The starting design is a helical minibinder of 90 residues, modelled against an arsenate reductase from Pseudomonadota.

Target: MVAKTDDPATATIRGNHPGHNDGEGQAMTVTIYHNPGCGTSRAVLALIEEAGHKPVIIEYMKTPLTRPKLSGLLHRMNGSAQDLLRRKGPAYEQSGLDRPNLSEEEILTAILAEPALLNRPIVDTPLGVKLCRPAETVLAILPPAPVAENTN

Starting design: SLEDLVEEFFRLAERFTDEDVERFLRRISSVPELSRFMEMVEDRMEEYGIYTPEMKRIFNAAVDIWIPRLRRYAREYFRRHGRRRRRRRR

Predicted starting complex, target first:
Amino acid sequence: MVAKTDDPATATIRGNHPGHNDGEGQAMTVTIYHNPGCGTSRAVLALIEEAGHKPVIIEYMKTPLTRPKLSGLLHRMNGSAQDLLRRKGPAYEQSGLDRPNLSEEEILTAILAEPALLNRPIVDTPLGVKLCRPAETVLAILPPAPVAENTN
Amino acid sequence: SLEDLVEEFFRLAERFTDEDVERFLRRISSVPELSRFMEMVEDRMEEYGIYTPEMKRIFNAAVDIWIPRLRRYAREYFRRHGRRRRRRRR
Repeated sequence: MVAKTDDPATATIRGNHPGHNDGEGQAMTVTIYHNPGCGTSRAVLALIEEAGHKPVIIEYMKTPLTRPKLSGLLHRMNGSAQDLLRRKGPAYEQSGLDRPNLSEEEILTAILAEPALLNRPIVDTPLGVKLCRPAETVLAILPPAPVAENTN
Repeated sequence: SLEDLVEEFFRLAERFTDEDVERFLRRISSVPELSRFMEMVEDRMEEYGIYTPEMKRIFNAAVDIWIPRLRRYAREYFRRHGRRRRRRRR
């Protein structure tokens, strides 16, 4: 593959640090798909921090998930797309999704078009992916802290 | 009941005194299902599209009780579930 390797933008992008950190951090990474306007989402974040983690915080209302990411989360939750759909609030009330026999494709498509339809928070760790409602349920999927929990 | 407490929250947000709010916050400080209560209140506020400054203020005061209680729960959880720390045995 003969690429355009002499591009100044390419050299700048390289910067001698491929350290985008995705590969390095993913071994013990705790990620929360977070809505700071949601009390349960804030509570779960507090629990992750209390456990000694510095989570990756994805504000999905500002940086919407892609379909591959959303599908991947669902697969790892080993759950139903029905669980991802938030059935509260004006987005749902206006969505026309109060119907029997919603397919997974319909649900994912709706969430991708309107992020407010995503139930939250979703937490992704090496131990699993979980919709953490109530907040305390996150504790079961938190791995050991990256630094020994030597708190006195 | 939790539904009774949720109804009281909305009543307070419409007409309240500081004394009434303080009494209410003391009541919720010992509710076993506080996380469920917080979810129910927030869900109903969002469902009706009602976010008055007073509702936000009272809700945030409840959050200030809720989060520290959750943090204590987390510390006890890890103490009991095999993620013990040396200092927990003091």

The binder sits on the target with its third and fourth helices. Helix 3 is the acidic side: its D43 and E46 form salt bridges with a basic patch made of target R86, R120 and R133, while its E42 hydrogen-bonds to the backbone of target G39. Helix 4 lays W66, I67, L70, Y73, A74, Y77 and F78 along a largely nonpolar surface that includes target A43, L47, A51 and L139. Beside them, binder R71 and R75 pair with target E50.

Every structure and binding outcome here is a computer prediction, not a measurement. Each trial modifies the template, the best design so far, and its replacements are carried forward only if it improves on that template.

The first trial is S35T/T52S/R84S. Binder S35 hydrogen-bonds to target E136, while T52 and R84 make no steady contact. The variant is predicted to bind the target better and becomes the template. T35 keeps the hydrogen bond and also rests against target P134 and E136, and binder E46 gains contact with target K88. Threonine plausibly helps by adding a methyl group without giving up the hydroxyl, though the other replacements may contribute.

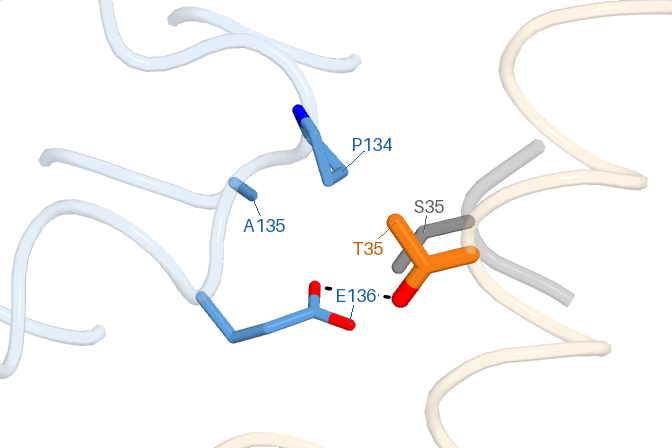
S35T beside target P134, A135 and E136, with the old side chain in gray, the new one in orange and the target's residues in blue. Throughout, dashed lines are the polar contacts of just the one model drawn; the text goes by what most predictions agree on, which may be fewer bonds.

Next comes P32L/P68E/R83L. Binder P32 grazes target E136, R83 grazes target P144, and P68 has no partner. In the computational screen, this set is predicted to strengthen binding, and it joins the template. L32 lies against target E136, while E68 and L83 stay out of contact. Binder D64 gains a salt bridge with target R42 and binder W66 reaches target T40, although binder T35, F59 and L70 each give up some packing. Proline lacks the backbone NH that helices use for hydrogen bonding, so removing it may let them settle more favorably.

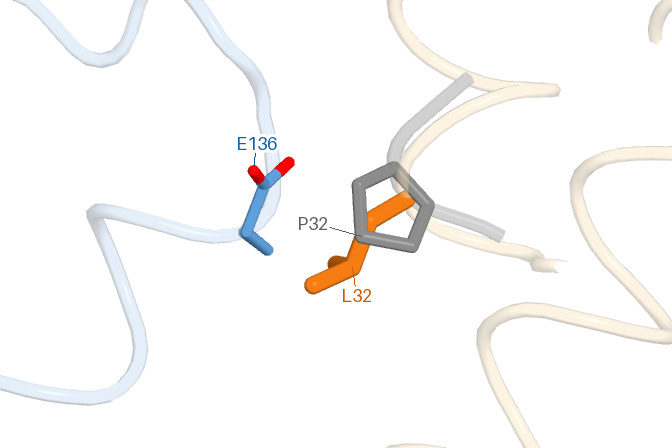
P32L next to target E136.

In N60S/I67Y/R88W, the binder gives up N60, which hydrogen-bonds to target R42, I67, which sits against target R42 and A43, and the unengaged R88. Predicted recognition of the target is far poorer. Y67 adds hydrogen bonds to target R42 and the G39 backbone, but S60 and W88 touch nothing, and the binder's D64 bridge and W66 contact with target T40 disappear. The shorter serine and bulkier tyrosine may together upset the fit around target R42.

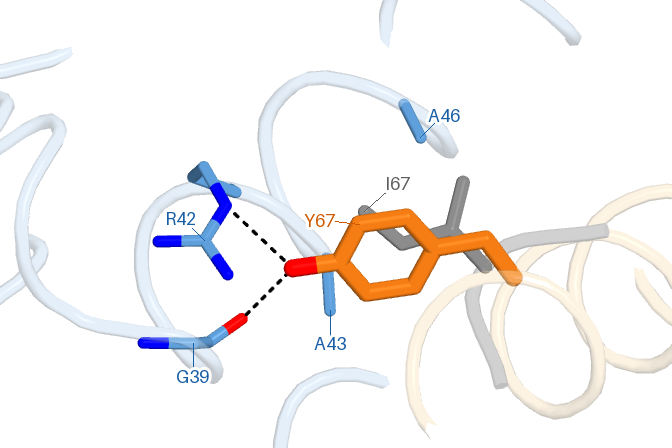
I67Y among target G39, R42, A43 and A46.

E39H/E46Q/R85Y changes binder E39, which lies against target P134, E46, which bridges target R86 and R120, and R85, which has no partner. Following these replacements, predicted binding is reduced. H39 keeps its contact and hydrogen-bonds to target T40, and Y85 stays free. Q46 manages only a hydrogen bond to target R86, and binder D43 loses its bridges to target R86 and R133. Neutral side chains probably serve this basic patch less well than carboxylates.

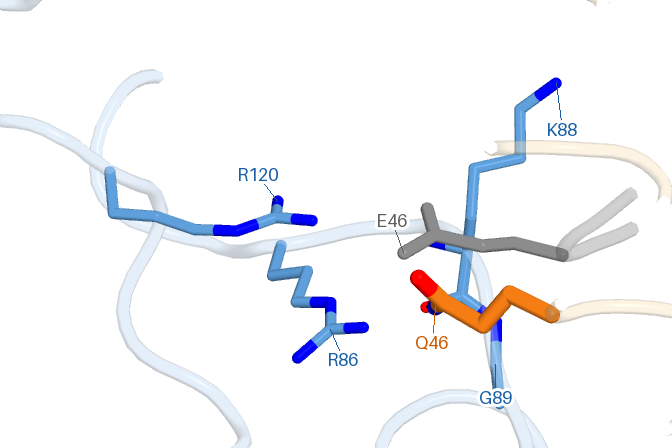
E46Q near target R86, K88, G89 and R120.

I67L/L70I/F78L exchanges nonpolar residues on helix 4, where I67 contacts target R42 and A43, L70 contacts target L47, and F78 spans target A51 and L139. Introduced into the binder, the set gives a predicted affinity that is severely compromised. L67 and I70 keep the same partners, but L78 no longer reaches target L139, and binder D43 loses target R86. Such modest changes hardly explain so large a drop, which suggests that side-chain shape matters here as well as hydrophobicity.

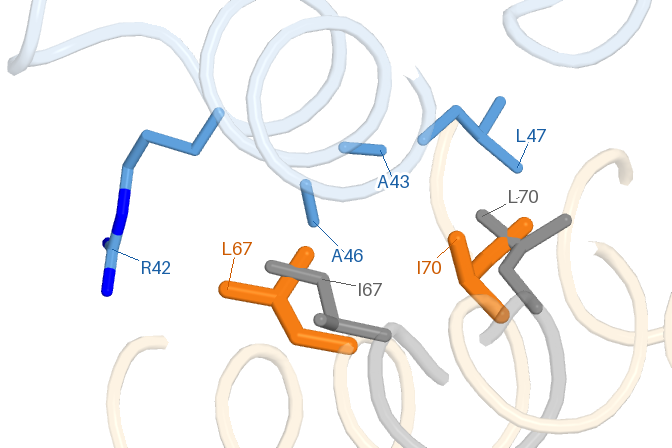
I67L and L70I with target R42, A43, A46 and L47.

A74W/R75Y/Y77M alters binder A74 and Y77, both against target L139, and R75, which bridges target E50. With these introduced, the modelled affinity falls sharply. W74 reaches target L47, L139 and L142, but the binder shifts position. Y75 touches target E50 without a charge to pair with it, and both M77 and binder Y73 lose target L139. A tryptophan where alanine fitted may wedge the helix out of place.

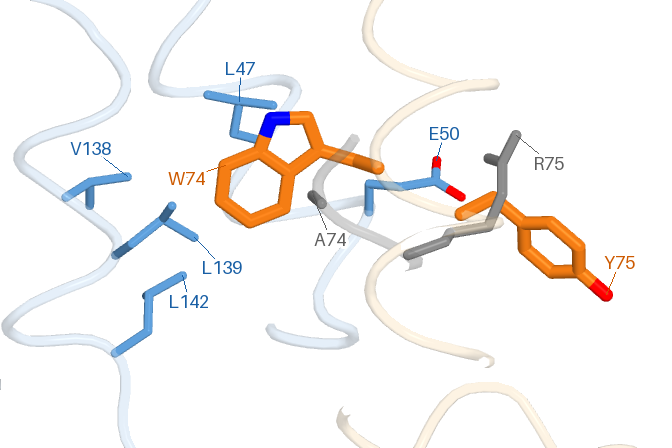
A74W and R75Y with target L47, E50, V138, L139 and L142.

E46W/D64M/R75E replaces binder residues that form salt bridges: E46 with target R86 and R120, D64 with target R42, and R75 with target E50. The variant is expected to bind the target worse. W46 and M64 only brush their former partners, E75 puts a negative charge beside target E50, and binder D43 loses target R86 and R133. Poorer charge matching is the likely cause.

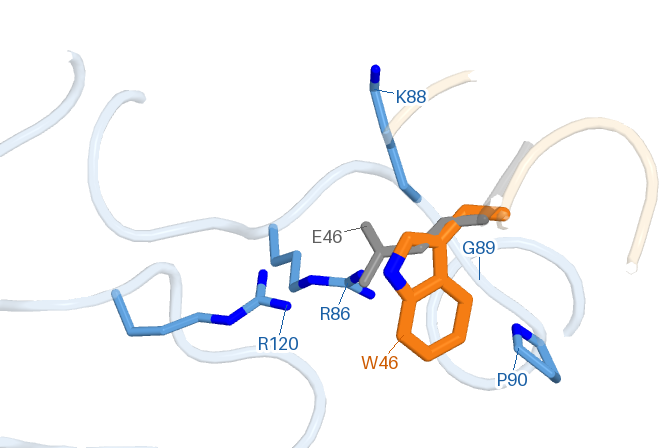
E46W near target R86, K88, G89, P90 and R120.

The next trial is E39N/R71D/R85W. Binder E39 contacts target P134, R71 lies over target A46 and bridges target E50, and R85 is free. The screen predicts much weaker binding. N39 hydrogen-bonds to target T40, and W85 finds target E50, A51 and L139. However, D71 faces target E50 with a like charge, and helix 3 loses bridges to target R86, R120 and R133. The new aromatic contact apparently cannot offset the electrostatic cost.

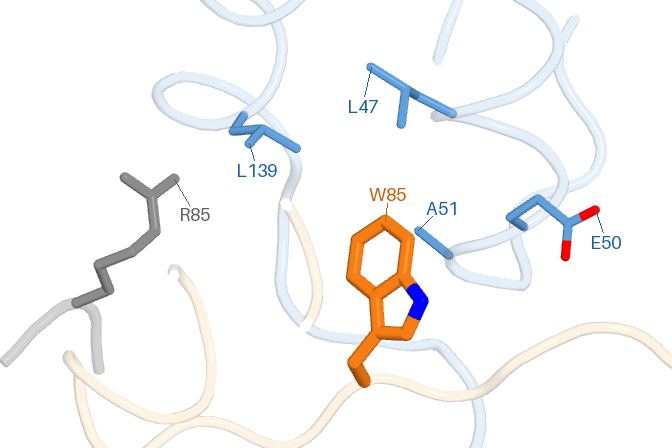
R85W with target L47, E50, A51 and L139, the old binder laid onto the new pose.

In L32A/E42D/E46Q, the outgoing binder residues are L32, against target E136, E42, against target C38 and the G39 backbone, and E46, paired with target R86 and R120. Modelled recognition of the target is poorer. D42 adds hydrogen bonds to target T40, but A32 loses contact, and Q46 trades its salt bridges for a hydrogen bond to the backbone of target G37. As before, extra hydrogen bonds do not seem to make up for lost charge pairing.

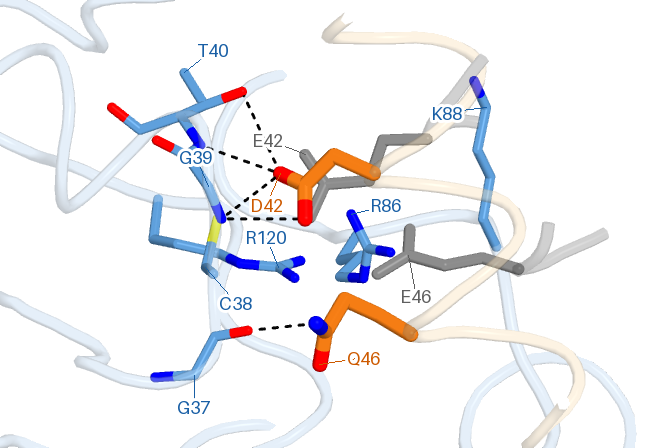
E42D and E46Q with target G37, C38, G39, T40, R86, K88 and R120.

M40E/R86G/R88G changes binder M40 and R88, which have no steady partners, and binder R86, which skims target V147. Following these replacements, predicted binding is essentially unaltered, so the template stays. None of the new residues touches the target, though binder E39 picks up target T40 and the A135 backbone. These positions probably contribute little to the interface.

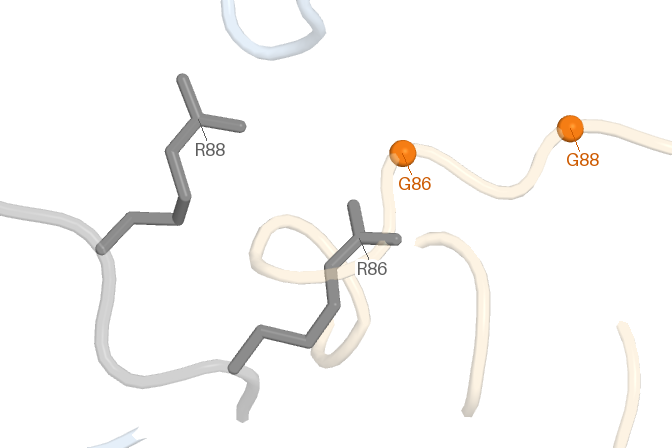
R88G and R86G, the old binder laid onto the new pose, with no target residue close enough to be drawn.

E42R/E46H/L70H replaces binder E42, at target C38 and G39, E46, at target R86 and R120, and L70, at target L47. Introduced together, they give a predicted affinity that is badly compromised. The model cannot place this variant reliably, so its contacts are unknown. Reversing or removing negative charge near a basic patch could be responsible, as could setting a polar histidine against a leucine.

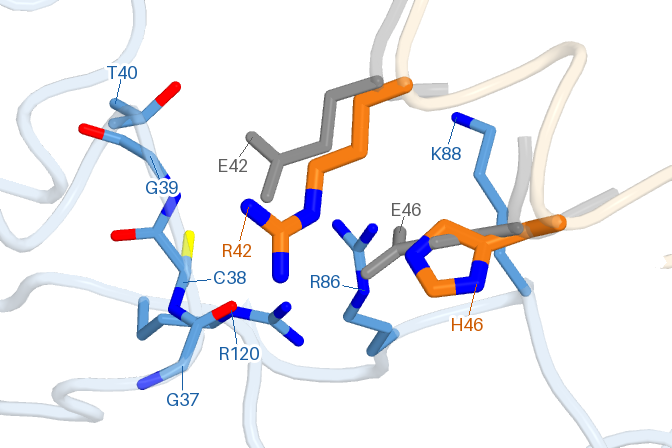
E42R and E46H near target G37, C38, G39, T40, R86, K88 and R120, the variant laid onto the earlier design's pose.

E39A/L70Y/F78Y acts on binder E39, against target P134, L70, against target L47, and F78, against target A51 and L139. With these introduced, the computed affinity falls steeply. A39 makes no contact, and binder D43 loses target R133. Y78 keeps the partners of the phenylalanine, while Y70 spreads across target A43, L47, A135 and E136, hydrogen-bonding to the last. The larger ring at 70 may crowd its site, or the missing acid at 39 may be the greater cost.

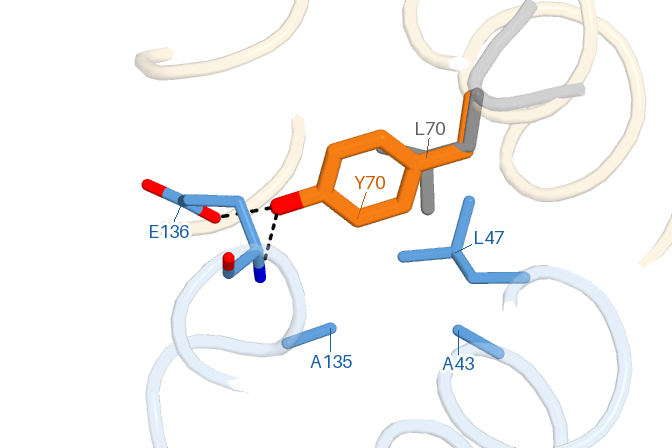
L70Y among target A43, L47, A135 and E136.

In E39K/E42Q/V63K, the old binder residues touch target P134, target C38 and G39, and target R42, respectively. The variant is predicted to bind the target far worse, and no dependable arrangement of the complex emerges. Every replacement makes the binder more positive opposite an arginine-rich surface, so repulsion is a reasonable guess.

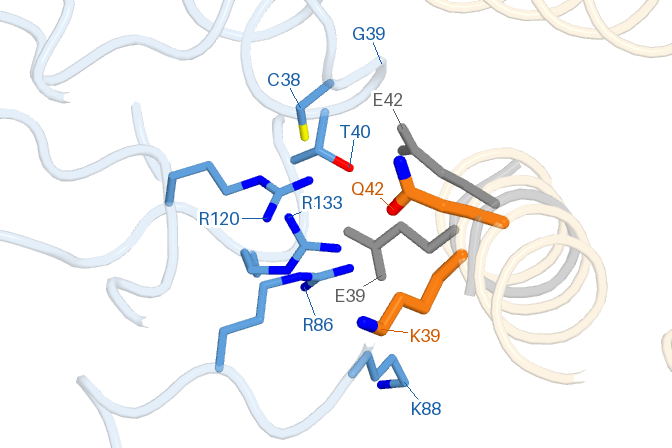
E39K and E42Q near target C38, G39, T40, R86, K88, R120 and R133, the variant laid onto the earlier design's pose.

E39D/E47M/R71G changes binder E39, beside target P134, E47, in glancing contact with target K88 and E93, and R71, on target A46 and E50. In the screen, the set is predicted to weaken binding. D39 turns to target T40, M47 makes no contact, G71 scarcely reaches target E50, and binder D43 loses target R133. Glycine removes a salt bridge and tends to loosen helices, so this result need not reflect the shorter acid at 39.

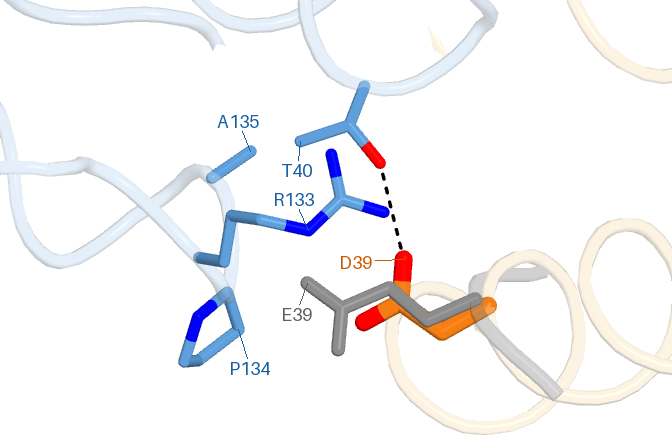
E39D with target T40, R133, P134 and A135.

E39R/Y73E/R88Q replaces binder E39, against target P134, Y73, against target L139, and the free R88. Predicted recognition of the target is much poorer. The binder shifts, R39 only skims target R133 and P134, and E73 and Q88 have no partners. Helix 4 gains some contacts, but binder L32 loses target E136 and binder D43 loses target R133. An arginine near another arginine and an acid in place of an aromatic ring both look mismatched.

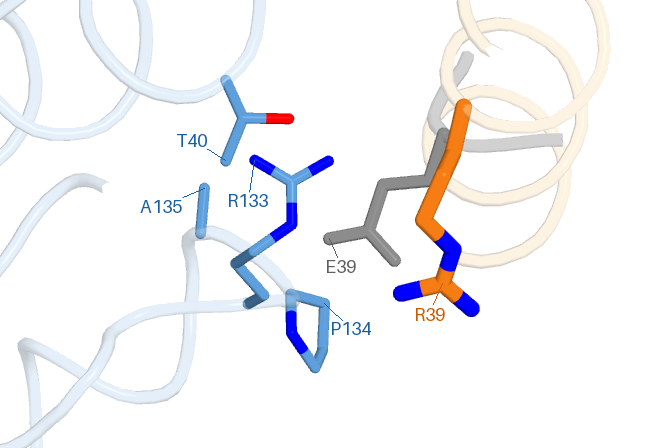
E39R with target T40, R133, P134 and A135.

R86Q/R87F/R88T concerns the binder's tail, where R86 brushes target V147 and the other arginines touch nothing. Following the replacements, computed binding is about the same, and they are not kept. Q86 rests against target A145, while F87 and T88 remain free. The tail seems largely indifferent to side-chain chemistry.

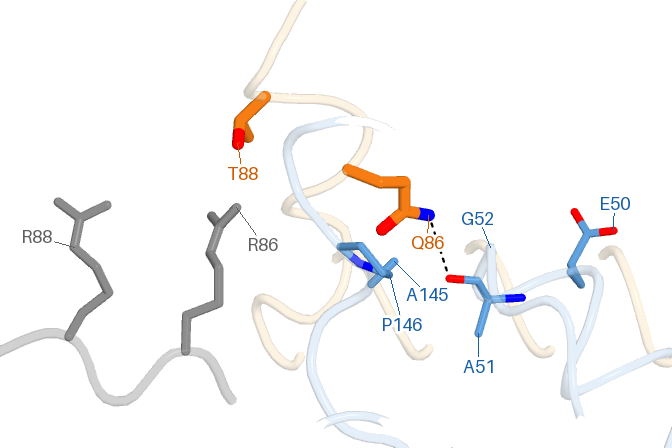
R86Q and R88T with target E50, A51, G52, A145 and P146, the old binder laid onto the new pose.

F78Y/L83S/R85F changes binder F78, which covers target A51 and L139, and the unengaged L83 and R85. Introduced into the binder, the set gives a predicted affinity that is conserved, leaving the template in place. Y78 holds the same partners, and S83 and F85 have none. Either ring appears to serve at 78, which points to E39A or L70Y as the trouble in the earlier trial containing F78Y.

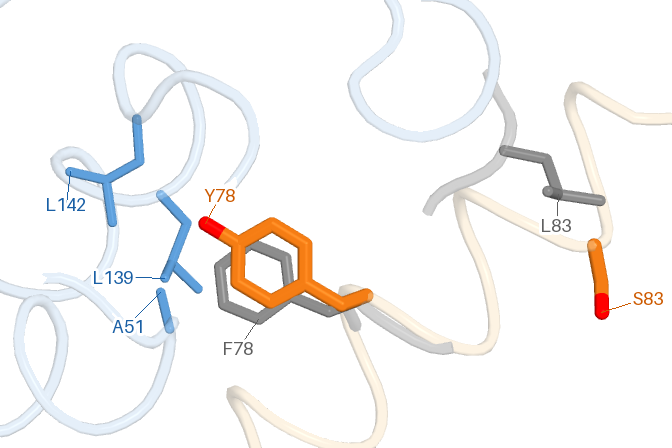
F78Y and L83S with target A51, L139 and L142, the old binder laid onto the new pose.

In E46W/L70I/R75K, binder E46 starts out paired with target R86 and R120, L70 against target L47, and R75 paired with target E50. With these introduced, the predicted affinity falls markedly. The binder shifts, and W46 lies on target K88, G89 and P90. I70 still meets target L47, but K75 touches target E50 without bridging it. Binder D43, N60 and Y73 lose target R86, R42 and L139, respectively. Losing charge pairs on both helices may unseat the binder.

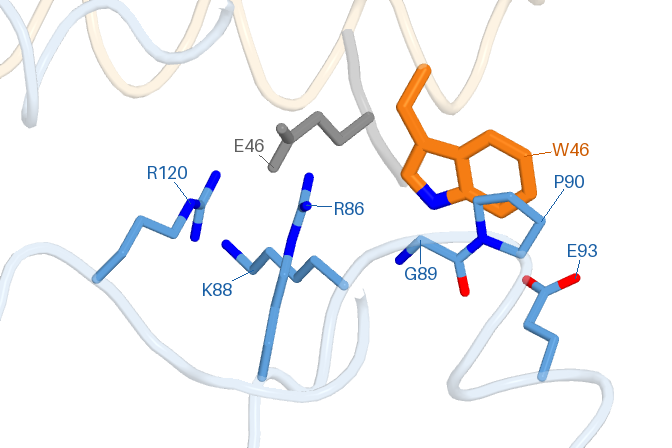
E46W with target R86, K88, G89, P90, E93 and R120.

The best design overall comes from the second trial and carries P32L/S35T/T52S/P68E/R83L/R84S. It is predicted to bind far better than the start, with a confidently modelled interface.

Final design: SLEDLVEEFFRLAERFTDEDVERFLRRISSVLELTRFMEMVEDRMEEYGIYSPEMKRIFNAAVDIWIERLRRYAREYFRRHGLSRRRRRR

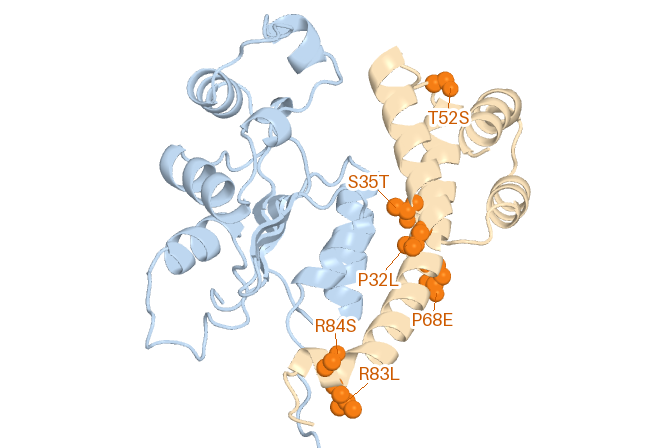
The whole final complex, with the target in pale blue, the binder in pale orange and the side chains that differ from the start as orange spheres.

Because replacements always come in groups, the lessons for single positions are inferences. On binder helix 3, the predictions favor glutamates at 39, 42 and 46 and aspartate at 43, with D43 and E46 pairing with the target's basic patch of R86, K88, R120 and R133. Leucine at 32 and threonine at 35 suit the edge formed by target E136 and P134. On binder helix 4, they favor N60, V63 and D64 around target R42, and arginines at 71 and 75 for target E50. Nonpolar side chains need to fit closely: binder W66, I67 and L70 over target A43 and L47, then Y73, a small A74, Y77 and phenylalanine or tyrosine at 78 around target L139.

The predictions disfavor neutralizing or reversing the interface charges, adding bulk at binder 67, 70 or 74, and trading salt bridges for extra hydrogen bonds. Proline at binder 32 and 68 also looks worth avoiding, while the tail from 83 to 88 appears to tolerate varied side chains.